A surface rich in glycine and alanine gives a binder few side chains to grip. The binder has to lie close against the backbone, cover the occasional hydrophobic residue and accommodate the charges nearby. This is the problem posed by a largely helical site on a MarR family transcriptional regulator from Actinomycetes, whose sequence here may represent a single domain.

Target sequence: MLAQLGAHAAGRFGERVGALGLAPPDVGLLRMIAMEPGRSQRSLAADLGVVPSRVVALIDNLEQKGFVERRRSVEDRRHHELYVSEGGRRALEGVREVAAAHEDELFAALDEEDRVRLTALLGRIAEQQGLTPGVHPGYRNLPKRAGGRPN

Starting nanobody (VHH): QVQLQESGGGSVQAGGSLKLSCAASGRTFSRAGLGWFRQAPGQDREFVATIAPEGVTIYADSVKGRFTISRDNAKNTGYLQMNSLKPEDTAVYYCAALEYSLSRGGTLTDYWGQGTQVTVSS

The two are predicted to dock like this:
Amino acid sequence: MLAQLGAHAAGRFGERVGALGLAPPDVGLLRMIAMEPGRSQRSLAADLGVVPSRVVALIDNLEQKGFVERRRSVEDRRHHELYVSEGGRRALEGVREVAAAHEDELFAALDEEDRVRLTALLGRIAEQQGLTPGVHPGYRNLPKRAGGRPN
Amino acid sequence: QVQLQESGGGSVQAGGSLKLSCAASGRTFSRAGLGWFRQAPGQDREFVATIAPEGVTIYADSVKGRFTISRDNAKNTGYLQMNSLKPEDTAVYYCAALEYSLSRGGTLTDYWGQGTQVTVSS
């Protein structure tokens, strides 16, 4: 039950953020750039543990949508610094709104009391399993299929 | 397999209105988001608005309150109603279909139209 529900929830979240032009890895990437404006593609690849060409491809797509800007270094450096554009900031705000709608849809069978209780119960399980801080939707799972097994 | 065709662009005086259309073919919009993006000469492409299959909308601050995105799933068509147009709205407007596939562990595929010119003169 839990594994099936978790996979369903992750898939539905992906569809909702996808409607904004962002796959779940793109959301994570945008947040990393927003937290450290001016960082390089190489530093992102290092933090993500992926090959640089993968990050380049993701950034190219985000730039084409106007969500990320590549700026040449202010001084004498021949490298590009990455920034989230105004459109990228709006897209991230849309993700927060979509996350709220996603929860409402997922928990539609539950009233407010049951949702509060469910959240508390899930939080206890997550803490016992070492899954703090407890926010999961899609952000930490960039790239290489963590599950790894065929469906 | 979604193919997109924009229409409704043109020239208008500041303060005027235009309605852009984006007709899709290949399959229905039932699971794809629809977005409008724009690019002025010498500028980066800019996000304008998106609408999810279920109707949730997001707007750029620069157009909020003036533009309205909508979709008619029965006609497989999206719309952008642009009111109170300003010279800075002058750009090529692109429609995009934003399809997320669950079957391969989650991939987003973007489909883009050819663009339609909107020109707002003062």
């Amino acid at each position: 039950m839990l594994a099936q529900l978790g996979a369903h929830a992750a898939g539905r979240f992906g569809e909702r953020v996808g409607a904004l032009g962002l796959a779940p890895p793109d959301v994570g990437l945008l947040r990393m750039i927003a937290m450290e404006p001016g960082r390089s593609q190489r530093s992102l690849a290092a933090d993500l543990g992926v090959v640089p060409s993968r990050v380049v491809a993701l950034i190219d797509n985000l730039e084409q949508k106007g969500f990320v800007e590549r700026r040449r270094s202010v001084e004498d450096r021949r490298h590009h610094e990455l920034y989230v554009s105004e459109g990228g900031r709006r897209a991230l705000e849309g993700v927060r709104e979509v996350a709220a709608a996603h929860e409402d849809e997922l928990f539609a069978a539950l009233d407010e009391e049951d949702r509060v209780r469910l959240t508390a119960l899930l939080g206890r399980i997550a803490e016992q399993q070492g899954l703090t801080p407890g926010v999961h939707p899609g952000y930490r799972n960039l790239p290489k299929r963590a599950g790894g097994r065929p469906n | 397999q979604v193919q997109l065709q924009e229409s409704g662009g043109g020239s208008v005086q500041a303060g005027g209105s235009l309605k852009l259309s984006c007709a899709a073919s290949g399959r229905t919009f039932s699971r794809a988001g629809l977005g409008w993006f724009r690019q002025a000469p010498g500028q980066d492409r800019e996000f304008v608005a998106t609408i999810a299959p279920e109707g949730v909308t997001i707007y750029a601050d620069s157009v909020k309150g003036r533009f309205t995105i909508s979709r008619d799933n029965a006609k497989n068509t999206g719309y952008l109603q642009m009111n109170s147009l300003k010279p800075e709205d002058t750009a090529v407007y692109y429609c995009a279909a934003l399809e997320y596939s669950l079957s391969r562990g989650g991939t987003l595929t973007d489909y883009w139209g050819q663009g339609t010119q909107v020109t707002v003169s003062s």

All structures and binding effects below are computed estimates, and none has been measured. Residues are numbered sequentially along each chain, without an antibody numbering scheme. Every change is made in the binder, and each candidate is compared with its parent, the best design up to that point. The binder meets the target through its three variable loops, CDR1 to CDR3, and through its framework.

## Candidate 1: Y100→L

Changing Y100→L in CDR3 gives a far poorer predicted binder. The parent's tyrosine lies against target G14, E15 and P24, whereas the leucine variant has no reliable pose. A flat ring suits exposed backbone and proline, and a shorter, branched side chain probably cannot cover the same surface.

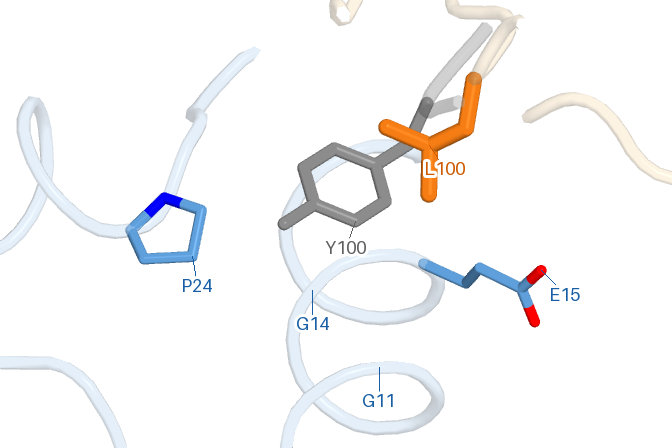
Y100→L laid onto the parent's pose near target G14, E15 and P24, with the old side chain gray, the new one orange and the target blue. Dashes in these pictures mark polar contacts in a single prediction; the discussion ignores those that don't recur across predictions.

## Candidate 2: G33→L

The CDR1 change G33→L is predicted to diminish binding greatly. Glycine only grazes target A19, and with leucine the complex cannot be placed with confidence. A light contact need not signal room to fill: there may be no space here for a side chain.

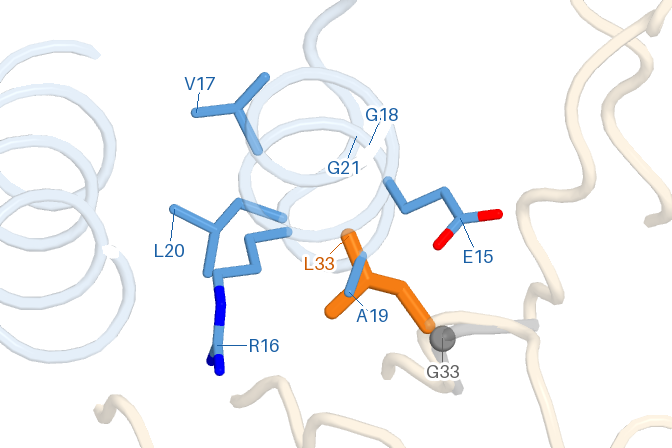
G33→L laid onto the parent's pose beside target G18, A19 and L20.

## Candidate 3: A52→I and Y100→T

With A52→I in CDR2 and Y100→T in CDR3, the design ranks far worse. No dependable pose emerges. Isoleucine adds bulk where alanine just brushes target A19, while threonine removes the ring from target G14, E15 and P24. Either could be responsible.

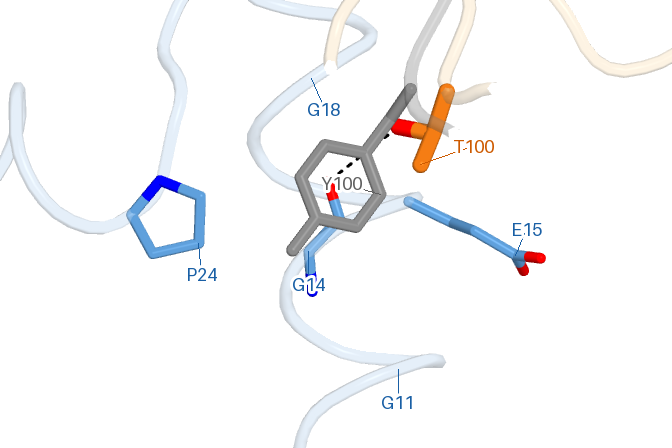
Y100→T with target G14, E15 and P24.

## Candidate 4: G33→H

For G33→H, the predicted effect is strongly negative. The slight contact with target A19 gives way to an uncertain pose. Histidine is flatter and more polar than leucine yet fares similarly, which suggests a problem of size or of losing glycine's backbone freedom.

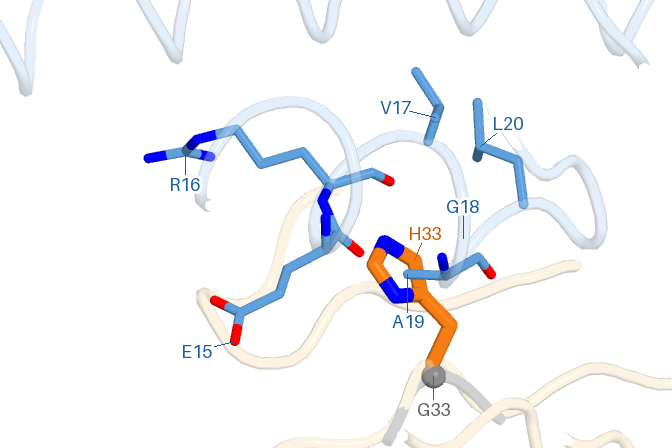
G33→H laid onto the parent's pose beside target E15, G18 and A19.

## Candidate 5: L98→E

L98→E, in CDR3, makes the design a much poorer predicted binder. Leucine rests on target A19 and G21, and the glutamate variant finds no convincing placement. Burying a carboxylate against these small, uncharged residues would strip away its water with little compensation, a likely source of the penalty.

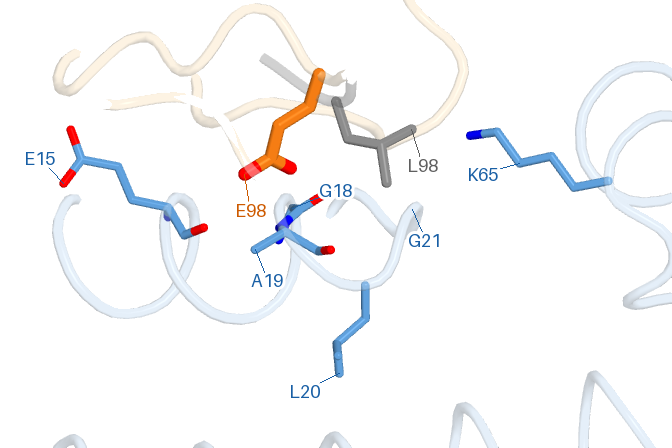
L98→E laid onto the parent's pose near target A19, G21 and K65.

## Candidate 6: Y100→W and L108→Y

Two CDR3 changes, Y100→W and L108→Y, together rank far worse. In the parent, Y100 covers target G14, E15 and P24, and L108 covers the neighboring G18, G21, L22 and A23. The variant's pose is unreliable. Enlarging both side chains may crowd this shallow surface, although the pair does not reveal what each costs.

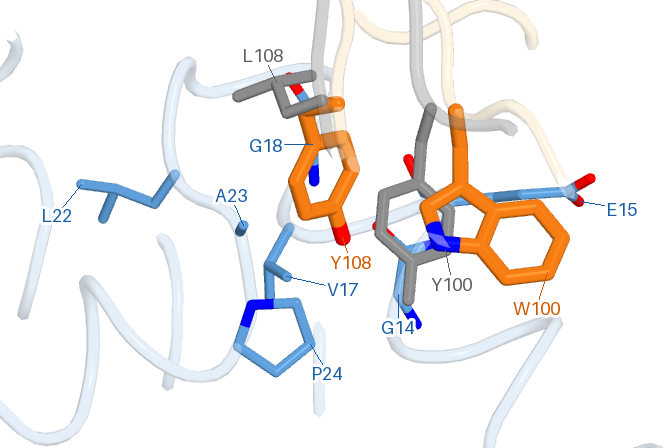
Y100→W and L108→Y laid onto the parent's pose around target G14, G18, A23 and P24.

## Candidate 7: L98→E and Y100→I

Combining L98→E with Y100→I is predicted to diminish binding sharply. The packing on target A19 and G21 and on G14, E15 and P24 is replaced by no trustworthy arrangement. Since L98→E is damaging alone, little can be learned about isoleucine except that it offers no rescue.

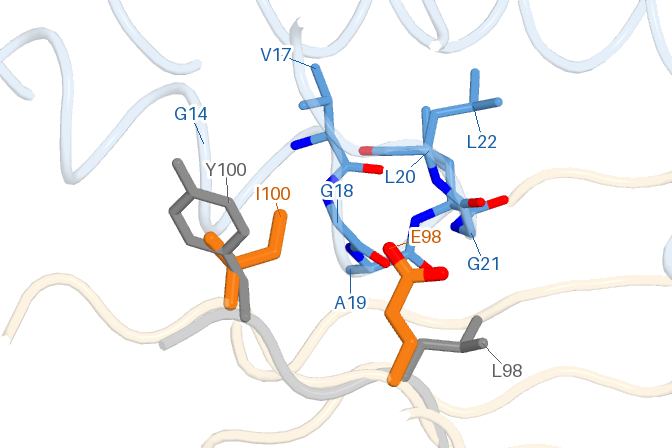
L98→E and Y100→I laid onto the parent's pose near target G14, A19 and G21.

## Candidate 8: I51→T and V56→F

The CDR2 changes I51→T and V56→F yield a far better predicted binder. Neither original residue holds a steady contact with the target. T51 now grazes target A19, while F56 packs against target L20, G94, E97 and V98. Binder D61 also gains a salt bridge to target R89.

The phenyl ring plausibly reaches hydrophobic surface that valine is too short to cover, with target G94 allowing a close approach. That makes F56 the likelier contributor, but neither change is tested alone. Both are carried into the new parent.

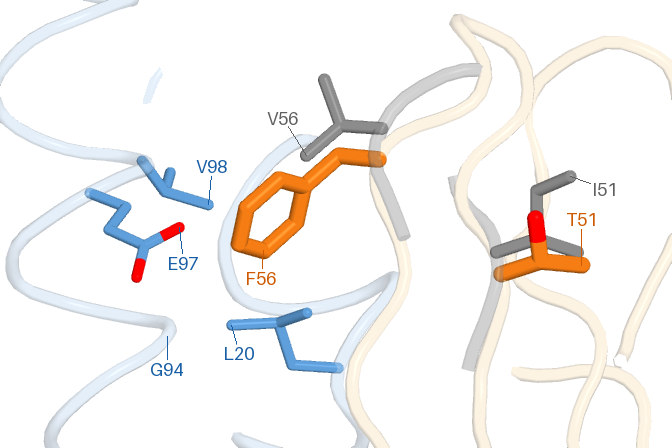
V56→F and I51→T with target L20, G94, E97 and V98.

## Candidate 9: Y59→L and Y100→N

The predicted effect of Y59→L in CDR2 with Y100→N in CDR3 is strongly negative. The variant has no credible pose. Y59 hydrogen-bonds to target R90 through its backbone, which leucine could in principle also do. Losing the ring over target G14, E15 and P24 is the readier explanation, though the two effects are not separated.

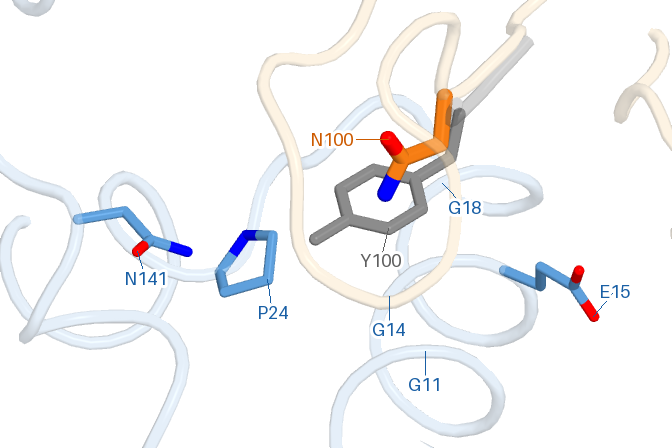
Y100→N with target G14, E15 and P24.

## Candidate 10: P53→E and D110→G

A candidate carrying P53→E in CDR2 and D110→G in CDR3 ranks far worse. In the parent, P53 lightly touches target A19, and D110 makes a hydrogen bond to target N61 and a salt bridge to K65. The variant's placement is uncertain. Glycine cannot supply those side-chain bonds, and replacing proline may loosen CDR2, so both changes are suspect.

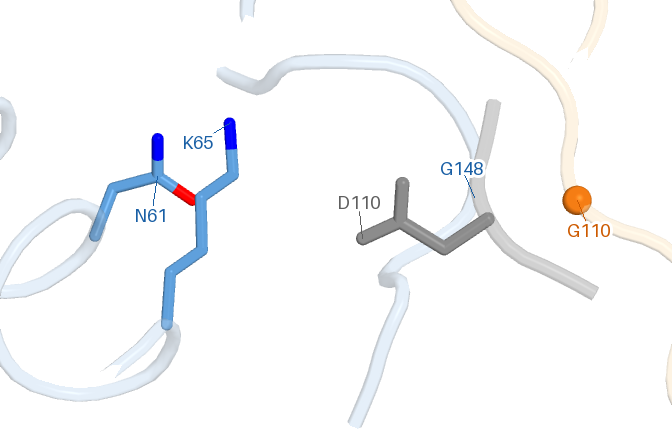
D110→G with target N61 and K65.

## Candidate 11: R31→V

R31→V in CDR1 is predicted to weaken binding substantially. Arginine forms a salt bridge with target E15, and without it no pose is well supported. Valine has neither the reach nor the charge for that pairing, which probably helps orient this parent.

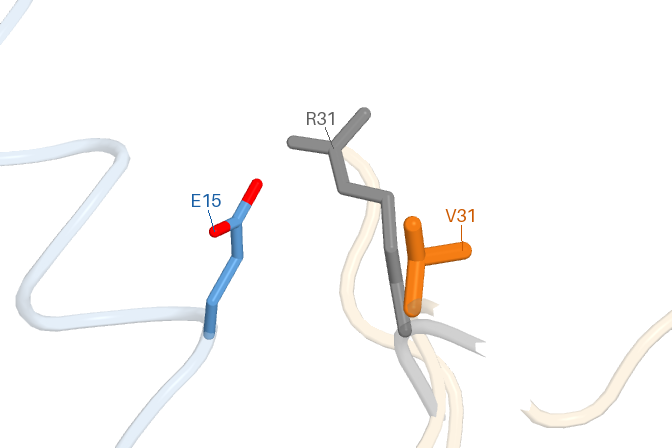
R31→V with target E15.

## Candidate 12: I58→L

The CDR2 change I58→L gives a better predicted binder. Isoleucine packs on target L20 and A91, whereas leucine packs on L20 and R90, and binder D61 loses its own packing against R90. Moving the branch one carbon outward preserves size and hydrophobicity and may fit better against the arginine's aliphatic stem, though the contacts alone do not clearly explain the gain. L58 is carried forward.

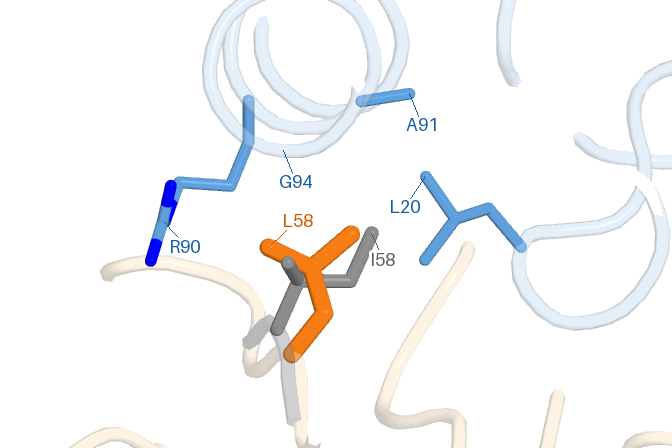
I58→L among target L20, R90, A91 and G94.

## Candidate 13: G33→V and Y100→K

Together, G33→V and Y100→K rank far worse. No reliable complex is predicted. Valine adds bulk beside target A19, and lysine takes the ring away from target G14, E15 and P24. Any attraction between lysine and E15 is apparently too little to offset changes at these sensitive positions.

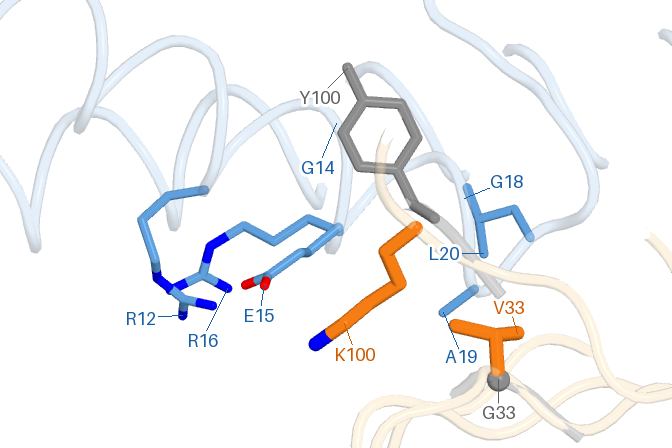
G33→V and Y100→K laid onto the parent's pose near target G14, E15 and A19.

## Candidate 14: L58→S and L102→W

Pairing L58→S in CDR2 with L102→W in CDR3 produces a much poorer predicted binder. The parent's leucines rest on target L20 and R90 and on target G11, respectively, while the variant lacks a settled pose. Serine may leave a gap at the first site, and tryptophan may crowd the second. Their shares of the loss are unknown.

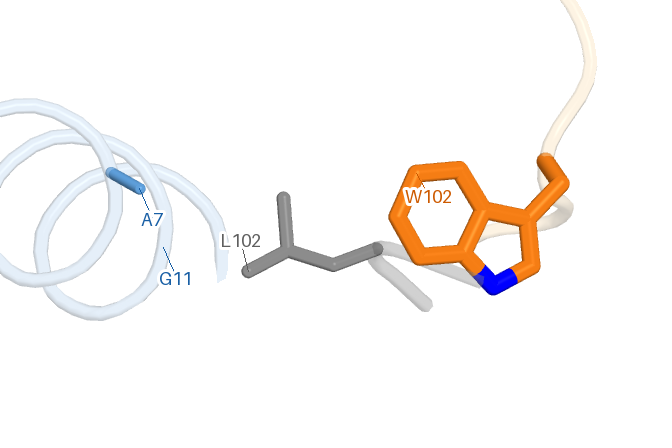
L102→W laid onto the parent's pose beside target A7 and G11.

## Candidate 15: L58→F

For L58→F, the predicted effect is large and negative. Leucine fits against target L20 and R90, but phenylalanine leaves the pose in doubt. Isoleucine and leucine are both accommodated, so the space seems to suit a medium aliphatic side chain. A rigid ring may be too large, especially with binder F56 also lying on target L20.

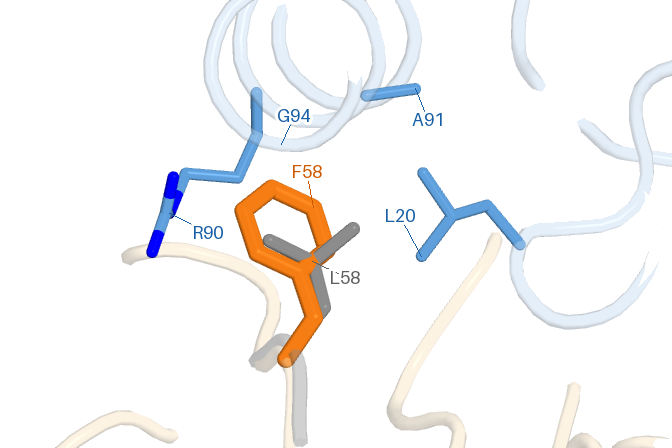
L58→F laid onto the parent's pose among target L20, R90, A91 and G94.

## Candidate 16: G33→T

With G33→T, the candidate ranks far worse. The binder adopts a different pose, in which threonine packs on target V56 and A57, in place of glycine's light touch on A19. These new contacts belong to a less favorable arrangement. As with the other replacements here, the original pose seems unable to accept the added side chain.

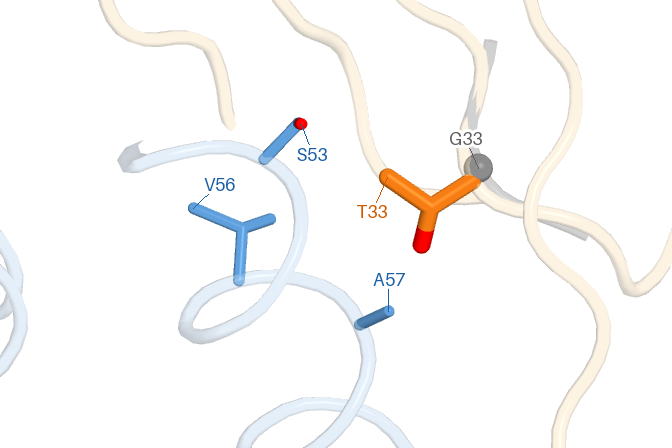
G33→T near target S53, V56 and A57, with the parent laid onto the variant's pose.

## Candidate 17: L98→F and L102→P

The CDR3 changes L98→F and L102→P are predicted to boost binding. In this parent, L98 packs on target G21, and phenylalanine extends that contact to L20 and K65. P102 only brushes target G11 and E15, where leucine packs on G11. Elsewhere, binder E54 loses a salt bridge to target R12, and binder L58 loses contact with L20.

The ring may cover more nonpolar surface, including the lysine's stem, consistent with glutamate's poor showing here. Proline may instead help by stiffening the loop. The gain belongs to the pair, and both enter the parent.

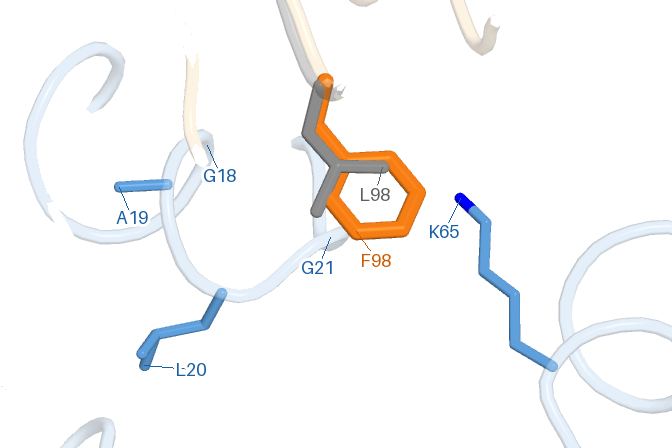
L98→F with target L20, G21 and K65.

## Candidate 18: L108→Y

On its own, L108→Y makes a poorer predicted binder. Leucine packs on target G18, G21, L22 and A23. Tyrosine keeps G18 and A23 and reaches P24, but gives up G21 and L22. The longer ring appears to fit this turn less snugly, and the parent keeps its leucine.

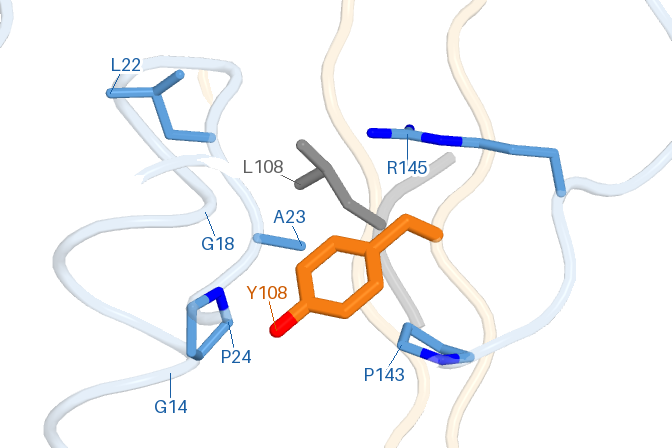
L108→Y with target G18, L22, A23 and P24.

## What the target asks of a binder

The best design is candidate 17, which carries I51→T, V56→F, I58→L, L98→F and L102→P. It ranks far better than the start, and its interface is predicted with confidence.

Final sequence: QVQLQESGGGSVQAGGSLKLSCAASGRTFSRAGLGWFRQAPGQDREFVATTAPEGFTLYADSVKGRFTISRDNAKNTGYLQMNSLKPEDTAVYYCAAFEYSPSRGGTLTDYWGQGTQVTVSS

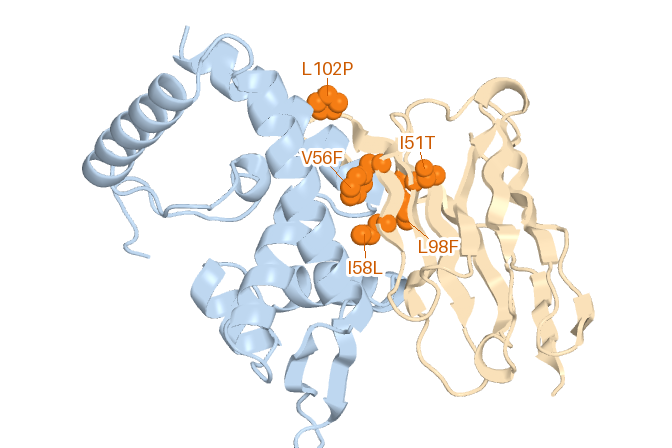
The whole final complex, with the target pale blue, the binder pale orange and side chains that differ from the start as orange spheres.

The predictions favor nonpolar packing matched closely to the available space. Aromatic rings suit binder position 56, over target L20, G94, E97 and V98, and position 98, over L20, G21 and K65, although each arrives with a partner change. Tyrosine is favored at 100, against target G14, E15 and P24, since every candidate replacing it ranks far worse. Leucine is preferred at 58, beside target R90 and A91, and at 108, along the turn from G18 to A23.

Polar contacts complete the modelled interface. Binder D110 pairs with target N61 and K65, and the backbone of binder Y59 bonds to target R90. Binder R31 also appears worth keeping, although its bridge to target E15 is not among the final contacts. Framework residues F37, R45 and W112 pack around target Q64 and K65, and F47 lies on target F67 and G87, but their preferences are untested.

The predictions argue against replacing glycine at binder position 33, placing a carboxylate at 98, or putting rings at 58 and 108. On this surface, extra bulk appears to pay only where there is both room for it and nonpolar surface to cover.